Q: This site on a competence protein from Bacillaceae mixes lysine-rich helices with loops that carry both polar and greasy side chains. How can a small helical binder cover such a surface without stranding charges away from water?

The target sequence is: MDQLYIEKFLIRRETLCIMPFSNLFGERHAEIVGLEDESVLVKGPPHEVMNDSLQQLGSNLKGAMKGTKKVLGKVSMPPVRLCGLQDMFWFPHKAPFHEDTVWFSLHGIEDVAAIGVNKCAVLLINGKTVHLDISEKLFKNRMARAESYKYRIEKATGRTLTYLYNPPAGFKISE

The starting minibinder is: MTKEDAREQMDELYEDYKNGSISEKNLIDDYMSILVFFAFDKFGDDFPLEEFYKLLAKRVKEFSSLEEILKFIEEIVDSVN

Co-folded model of the target and the binder:
């Protein structure tokens, strides 16, 4: 019995997380959790969905991770920027290529709480929760990497915008 | 990421494991990630990042103990100049 999977998916602002999904045949795919209630199934594991979306935006996962490491340095599970202007910063809860890895939108997270030894629940802004087999502390460390990267990108972009809107002092003759 | 940075991150993870703050599974997963991204920094753009991770994950399953797994990963890091 065939189940229909979208072969090409573009991550958007309303996309909140991308979860690994194994069908009845053991094939690894992805479930897209969006702001609205309807889930979407996408062919291929979450890191391939990330890579495909990045490619559609003119990048790729390997390049995006390298770019993050240039900014943050010694990070081992780098977050990625899909679009800074739309506040689209994403990060994996584990190694990017791990079969169990869930990818999260930074802006899509409402709260994180411990629910047991080495387990946490991530509350999304749509009211849904995602249970992970890592501690709240570990997850928050991964989230903090994404926050730090966002901060640095926004600071660099703000300096660029400020320079464009604040002409050099030499243009003011009347002062 | 330097070799010393990678080993320091691994040592911190091992202390978290001894303190019960992370599981054995997560310790192994994060050790592998540190190695992979250390290698990515060292060998540059052509490094086969995903394929190296998958090979490492398969190889790790061949060991019978946590100690052997961690030593295997540490020795790879230590062997890079």
């Amino acid at each position: 019995m065939d189940q229909l999977y979208i072969e090409k998916f573009l991550i958007r602002r309303e996309t909140l997380c991308i979860m690994p999904f194994s069908n009845l045949f053991g094939e690894r795919h992805a479930e897209i959790v969006g702001l609205e209630d309807e889930s979407v199934l996408v062919k291929g594991p979450p890191h391939e969905v990330m890579n495909d979306s990045l490619q559609q935006l003119g990048s790729n996962l390997k390049g995006a991770m390298k770019g993050t490491k240039k900014v943050l340095g010694k990070v081992s599970m780098p977050p990625v920027r899909l679009c800074g202007l739309q506040d689209m910063f994403w990060f994996p809860h584990k190694a990017p290529f791990h079969e169990d890895t869930v990818w999260f939108s930074l802006h899509g997270i409402e709260d994180v709480a411990a629910i047991g030894v080495n387990k946490c629940a991530v509350l999304l802004i749509n009211g849904k929760t995602v249970h992970l087999d890592i501690s709240e502390k570990l997850f928050k460390n991964r989230m903090a990497r994404a926050e730090s990267y966002k901060y640095r990108i926004e600071k660099a972009t703000g300096r660029t915008l400020t320079y464009l809107y604040n002409p050099p002092a030499g243009f003011k003759i009347s002062e | 990421m330097t070799k010393e940075d990678a080993r320091e991150q691994m040592d911190e993870l091992y202390e978290d494991y001894k303190n019960g703050s992370i599981s054995e599974k997560n310790l192994i997963d994060d050790y592998m990630s540190i190695l992979v991204f250390f290698a990515f920094d060292k060998f540059g753009d052509d490094f086969p990042l995903e394929e190296f991770y998958k090979l490492l994950a398969k190889r790790v399953k061949e060991f019978s103990s946590l100690e052997e797994i961690l030593k295997f990963i540490e020795e790879i890091v230590d062997s890079v100049n």

A: It has to give buried polar groups a partner and fit its hydrocarbon to the available space. All structures and outcomes here are computed, and no affinity measurement backs them. Each variant is compared with the best design so far.

Q: What does the binder mutation S21D do, in the loop after helix 1?

A: It brings a predicted gain and is carried forward. Ser21 only grazes the target's Asn118 and Ser135, whereas Asp21 hydrogen-bonds with Ser135, partly through the backbone, and forms a salt bridge with target Lys137. The added charge and hydrogen bonds probably anchor the loop.

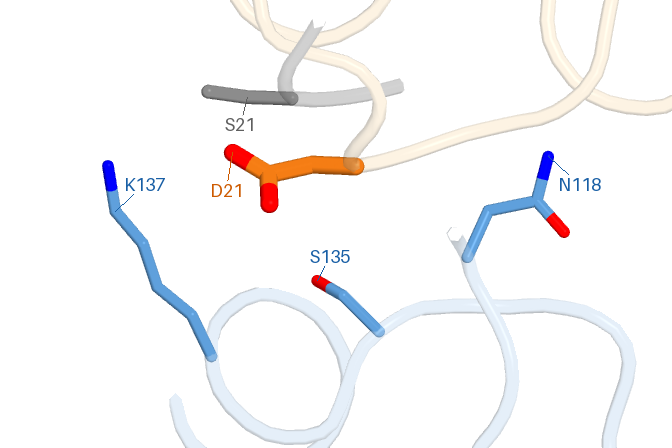
S21D beside target Asn118, Ser135 and Lys137, with the old side chain gray, the new one orange and target residues blue. Dashes in these pictures mark polar contacts in a single prediction; a bond that most other predictions lack is treated as absent in the text.

Q: What about F37Q, in helix 2?

A: Predicted binding is much weaker. Phe37 lies against the target's Met65, Lys69, Ser76, Pro78 and Pro96. Gln37 reaches only target Phe97, and the binder shifts. A polar amide seems a poor substitute for a ring on this largely nonpolar patch.

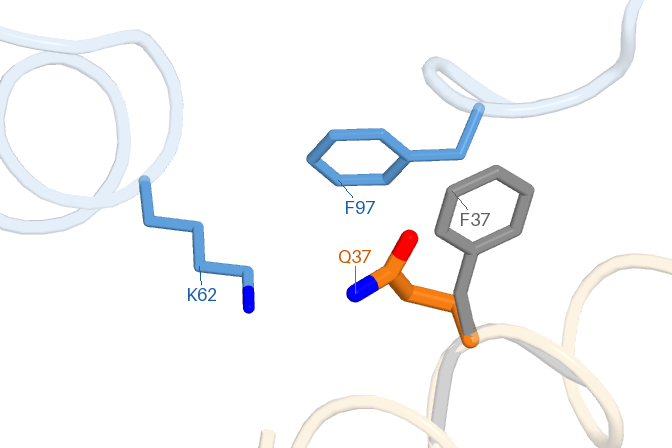
F37Q with target Lys62 and Phe97, the old binder overlaid on the new pose.

Q: And Q9Y, in helix 1?

A: The calculation strongly disfavors it. Gln9 hydrogen-bonds to target Ser76 and the backbone of Lys74, while Tyr9 merely rests against Ser76. The rigid ring apparently cannot reproduce those bonds, and binder Lys25 also loses its salt bridge with target Asp100.

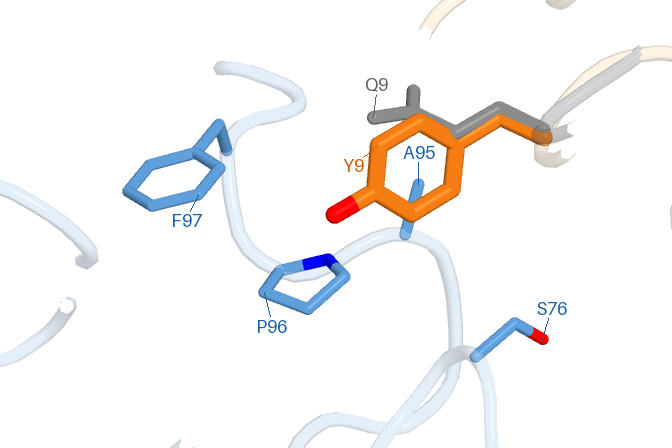
Q9Y with target Ser76, Ala95, Pro96 and Phe97, the old binder overlaid on the new pose.

Q: How do D16V, D21K, D29F and F37M fare together?

A: The predicted loss is large, with no reliable placement of the binder. Asp16 has little contact to lose, but the other mutations remove the salt bridges from Asp21 to target Lys137 and from Asp29 to target Lys94, along with the Phe37 ring. The blame cannot be divided among them.

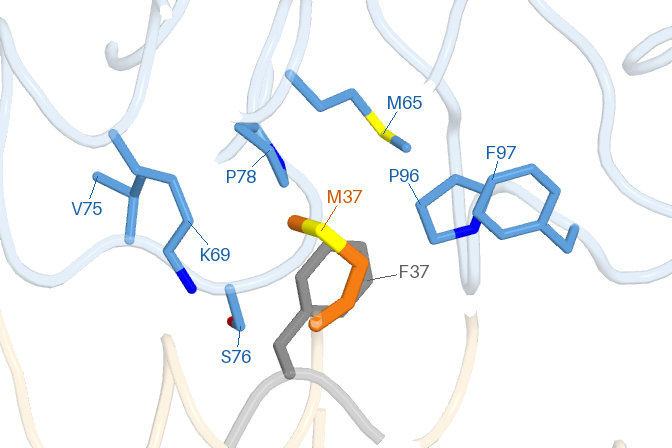
F37M amid target Met65, Lys69, Val75, Ser76, Pro78, Pro96 and Phe97.

Q: What of L13F, D30N, I34K and L49Q?

A: This set is predicted to be very damaging, and the binding arrangement becomes uncertain. Leu13 only brushes target Arg142, but Asp30 forms a salt bridge with it, Ile34 meets target Ser76, and Leu49 touches target Lys62 and Phe97. Losing a charge pair or making nonpolar contacts polar could each contribute.

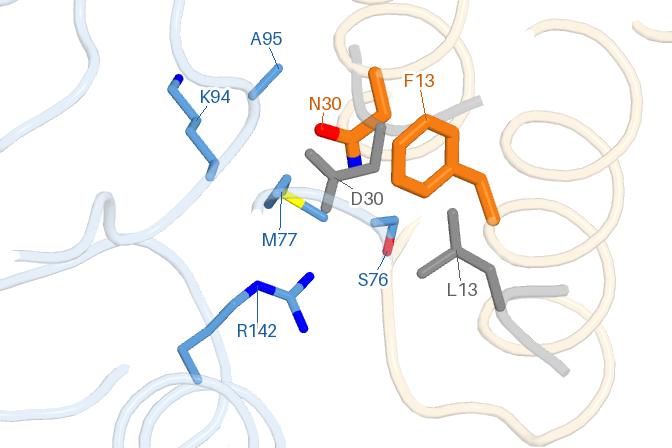
D30N and L13F with target Ser76, Met77, Lys94, Ala95 and Arg142.

Q: What happens with F43L, in helix 2?

A: The predicted effect is negative. Neither side chain keeps a steady contact with the target, so direct contacts don't explain it. Binder Ile34 leaves target Ser76, which may reflect a change within the binder.

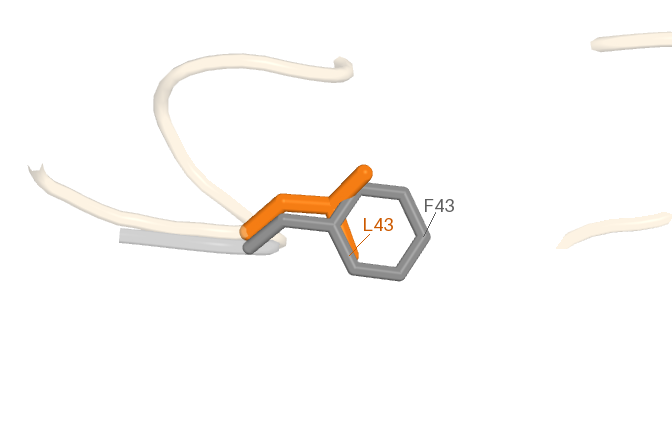
F43L, with no target residue near enough to draw.

Q: And F47L, in the loop before helix 3?

A: It is predicted to be tolerated, with no real change, and is not kept. Both residues hydrogen-bond to target Lys62 through their own backbone, which presumably makes the ring dispensable.

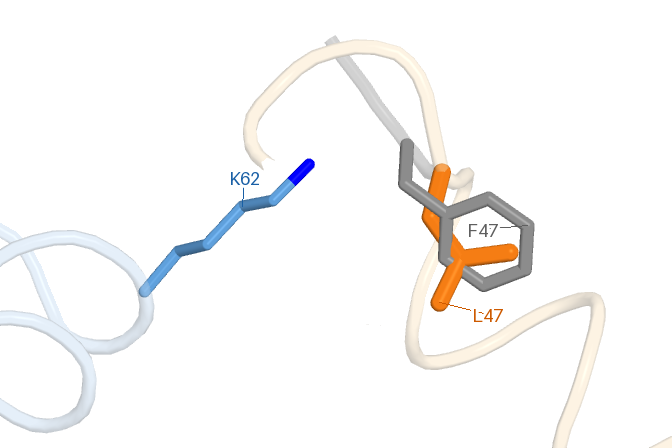
F47L beside target Lys62.

Q: What does M1R do at the binder's amino terminus?

A: It causes a large predicted loss. Met1 leans on target Lys74, whereas Arg1 finds no lasting partner, and binder Gln9 loses its bond to the Lys74 backbone. Repulsion between arginine and lysine is a plausible cause.

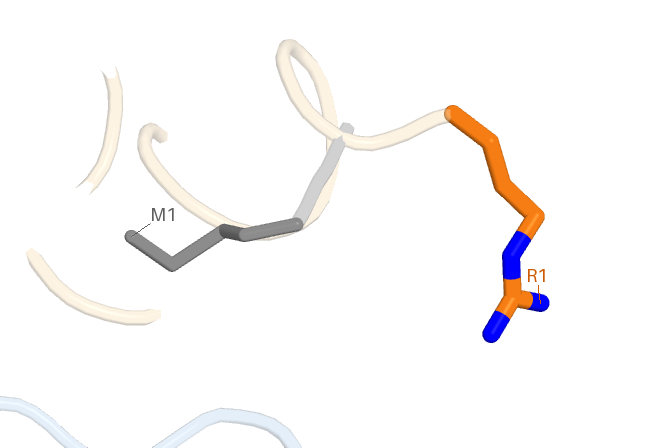
M1R, the old binder overlaid on the new pose, with no target residue near enough to draw.

Q: How about L49F, in helix 3?

A: Predicted binding is far weaker. Leu49 sits against target Lys62 and Phe97, but Phe49 holds neither, and binder Ser33 loses its hydrogen bond to the target's Ser76 backbone. Both side chains are hydrophobic, so shape or bulk is the likely problem.

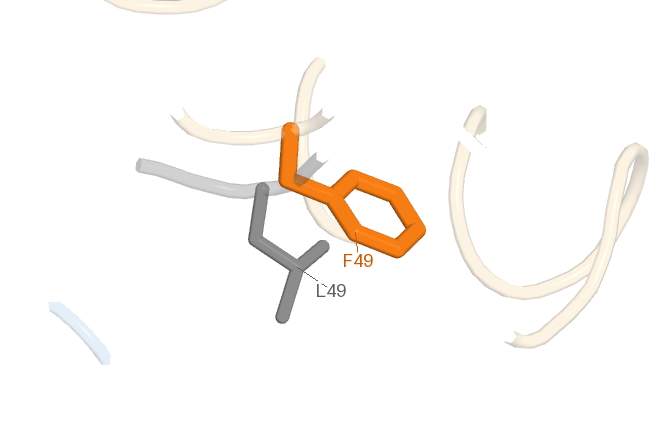
L49F, the old binder overlaid on the new pose, with no target residue near enough to draw.

Q: And its neighbor, with E50K?

A: The predicted effect is strongly negative. Glu50 hydrogen-bonds to target His47 and touches Phe97, despite the like charge of target Glu48 nearby. Lys50 might seem a better match for that acid, yet it makes no steady contact. The His47 bond probably matters more than the repulsion.

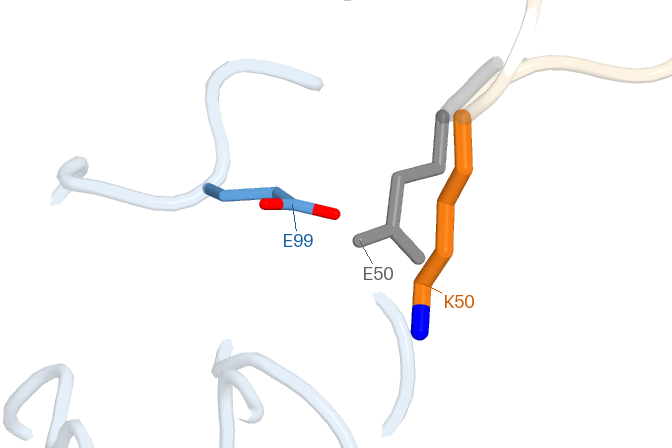
E50K with target Glu99, the old binder overlaid on the new pose.

Q: What does S33D do in helix 2?

A: The calculation disfavors it heavily. Ser33 hydrogen-bonds to the target's Ser76 backbone, while Asp33 bonds to the Met77 backbone instead, and both touch Ala95. The likely cost is burying a carboxylate with no positive partner.

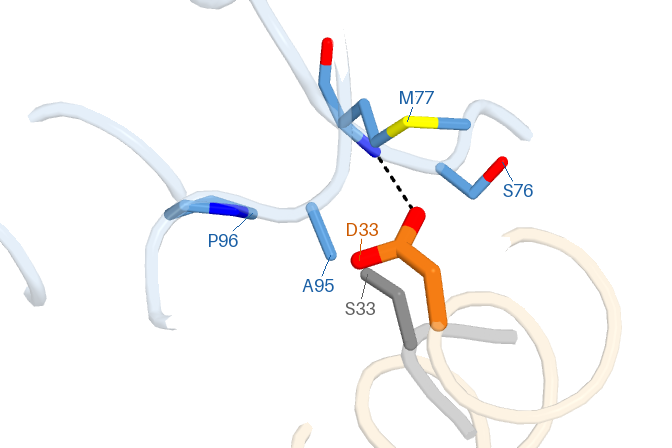
S33D with target Ser76, Met77, Ala95 and Pro96.

Q: And D29E, one turn earlier?

A: It is predicted to be advantageous and joins the best design so far. Glu29 keeps the salt bridge with target Lys94 and the hydrogen bond to His98, and lies more fully against Lys94, though it nears target Asp100. Binder Asp16 and Asp21 also reach target Leu138, so the benefit may come partly from how the binder settles.

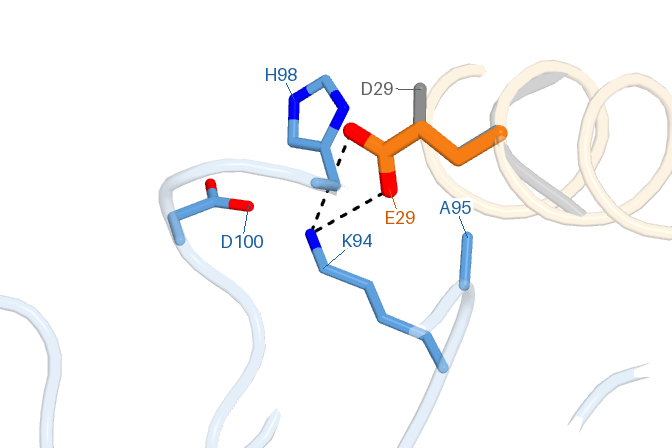
D29E with target Lys94, Ala95, His98 and Asp100.

Q: What about F40W, further along helix 2?

A: Predicted binding is much weaker. Phe40 rests on target Lys62 and Lys66, and Trp40 adds Met65 and Lys69. Far away, however, binder Asp21 loses part of its hydrogen bonding with target Ser135. The larger ring may gain local contact by disturbing the overall fit.

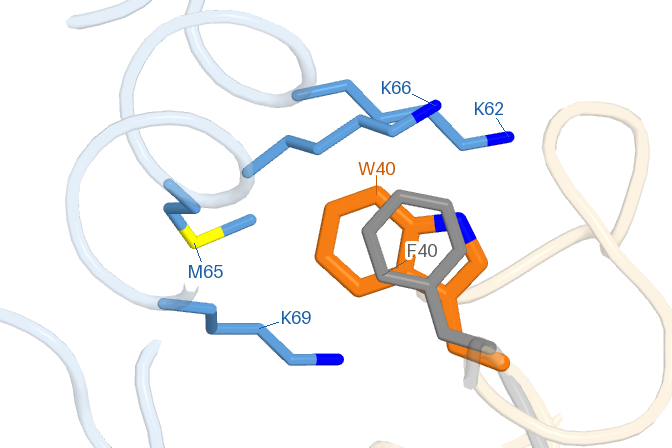
F40W with target Lys62, Met65, Lys66 and Lys69.

Q: How do Q9E, D16W, E29S and S33F do as a set?

A: They yield a predicted gain, and all are carried forward. Phe33 trades serine's hydrogen bond for broad contact with the target's Met65, Met77, Pro78, Ala95, Pro96 and Phe97, a nonpolar surface suited to a ring. Trp16 spreads over target Lys137, Leu138 and Asn141, where aspartate touched only Leu138. Glu9 pairs with target Lys69 and hydrogen-bonds to the Val75 backbone. Ser29 gives up the Lys94 salt bridge and the closeness to Asp100, but still touches target His98. This variant cannot credit any single mutation.

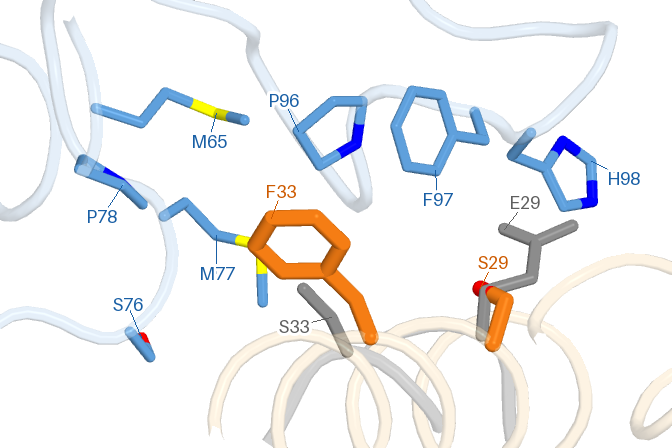
S33F and E29S with target Met65, Ser76, Met77, Pro78, Pro96, Phe97 and His98.

Q: What does W16I then do in helix 1?

A: The result is a predicted loss. Ile16 only skims target Leu138 and leaves Lys137 and Asn141 uncovered. This suggests that tryptophan's broad face contributes something a smaller hydrophobic side chain cannot supply.

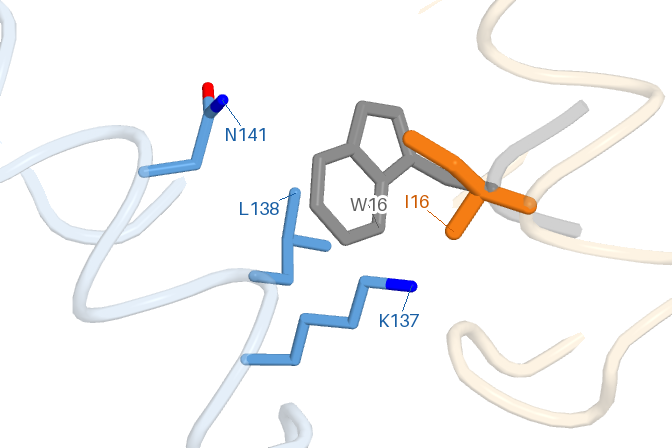
W16I with target Lys137, Leu138 and Asn141.

Q: And F37N, F40W, L49E and Y53F together?

A: The calculation disfavors the combination. Asn37 hydrogen-bonds to target Lys69 but lets go of Met65 and Lys66. Trp40 exchanges target Lys66 for Met65, Glu49 adds a salt bridge with target Lys62, and Phe53 keeps target Ala95 and Phe97 while adding His98. The new polar bonds may not repay the altered nonpolar fit, though the individual effects are unresolved.

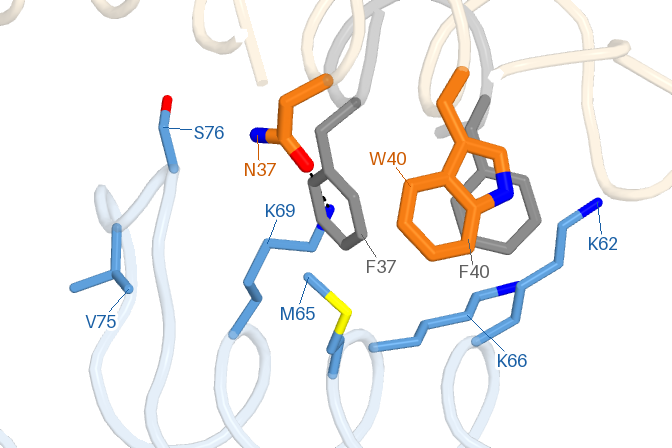
F37N and F40W with target Lys62, Met65, Lys66, Lys69, Val75 and Ser76.

Q: What about D41M, in helix 2?

A: The predicted effect is neutral, so Asp41 stays. Aspartate hardly reaches target Lys66, while methionine lies along Lys66 and Lys69. That contact may just offset losing a negative charge near the lysines.

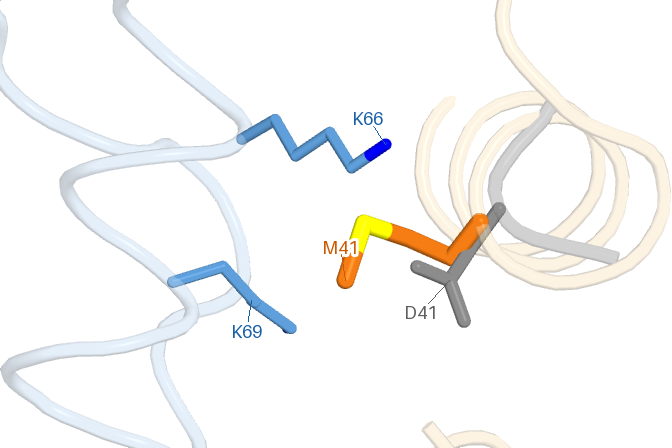
D41M with target Lys66 and Lys69.

Q: Which design is best overall?

A: The one carrying Q9E, D16W, S21D, D29S and S33F relative to the start. Its predicted binding is far stronger than the starting design's, and its interface is modelled with confidence.

Its sequence is: MTKEDAREEMDELYEWYKNGDISEKNLISDYMFILVFFAFDKFGDDFPLEEFYKLLAKRVKEFSSLEEILKFIEEIVDSVN

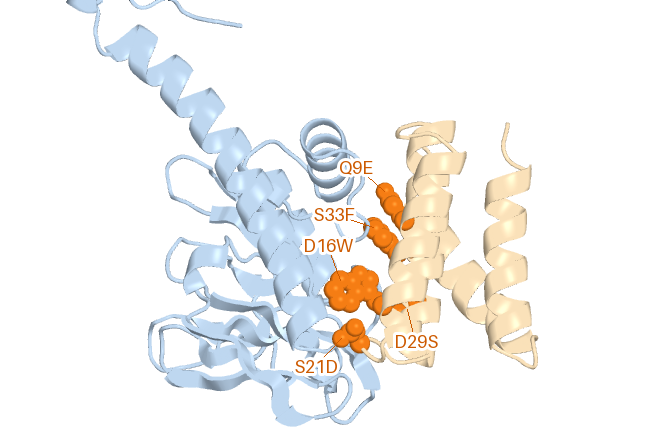
The final complex, with the target pale blue, the binder pale orange and side chains that differ from the start as orange spheres.

Q: So what does this target want from a binder?

A: The predictions favor a nonpolar center with well-placed acids around it. In the best design, binder Phe33 covers the target patch around Met77, Pro78 and Pro96, although that mutation is never tested alone. Binder Phe37 and Phe40 lie along the helix bearing target Lys62, Met65, Lys66 and Lys69, while binder Leu49 and Tyr53 meet target Phe97. Position 16 favors a broad ring over target Leu138.

Around that center, binder Glu8, Glu9 and Glu12 pair with target Lys74 or Lys69, Asp30 with target Arg142, and Asp45 with target Lys66. Hydrogen bonds join binder Asp21 to target Ser135 and binder Glu50 to target His47. Binder positions 29, 41 and 47 appear to allow some variety.

The calculation disfavors aspartate at binder position 33, amides at 37, tyrosine at 9, a positive charge at 1 or 50, and extra bulk at 40 or 49. It also favors keeping Phe43, even without a steady contact to the target.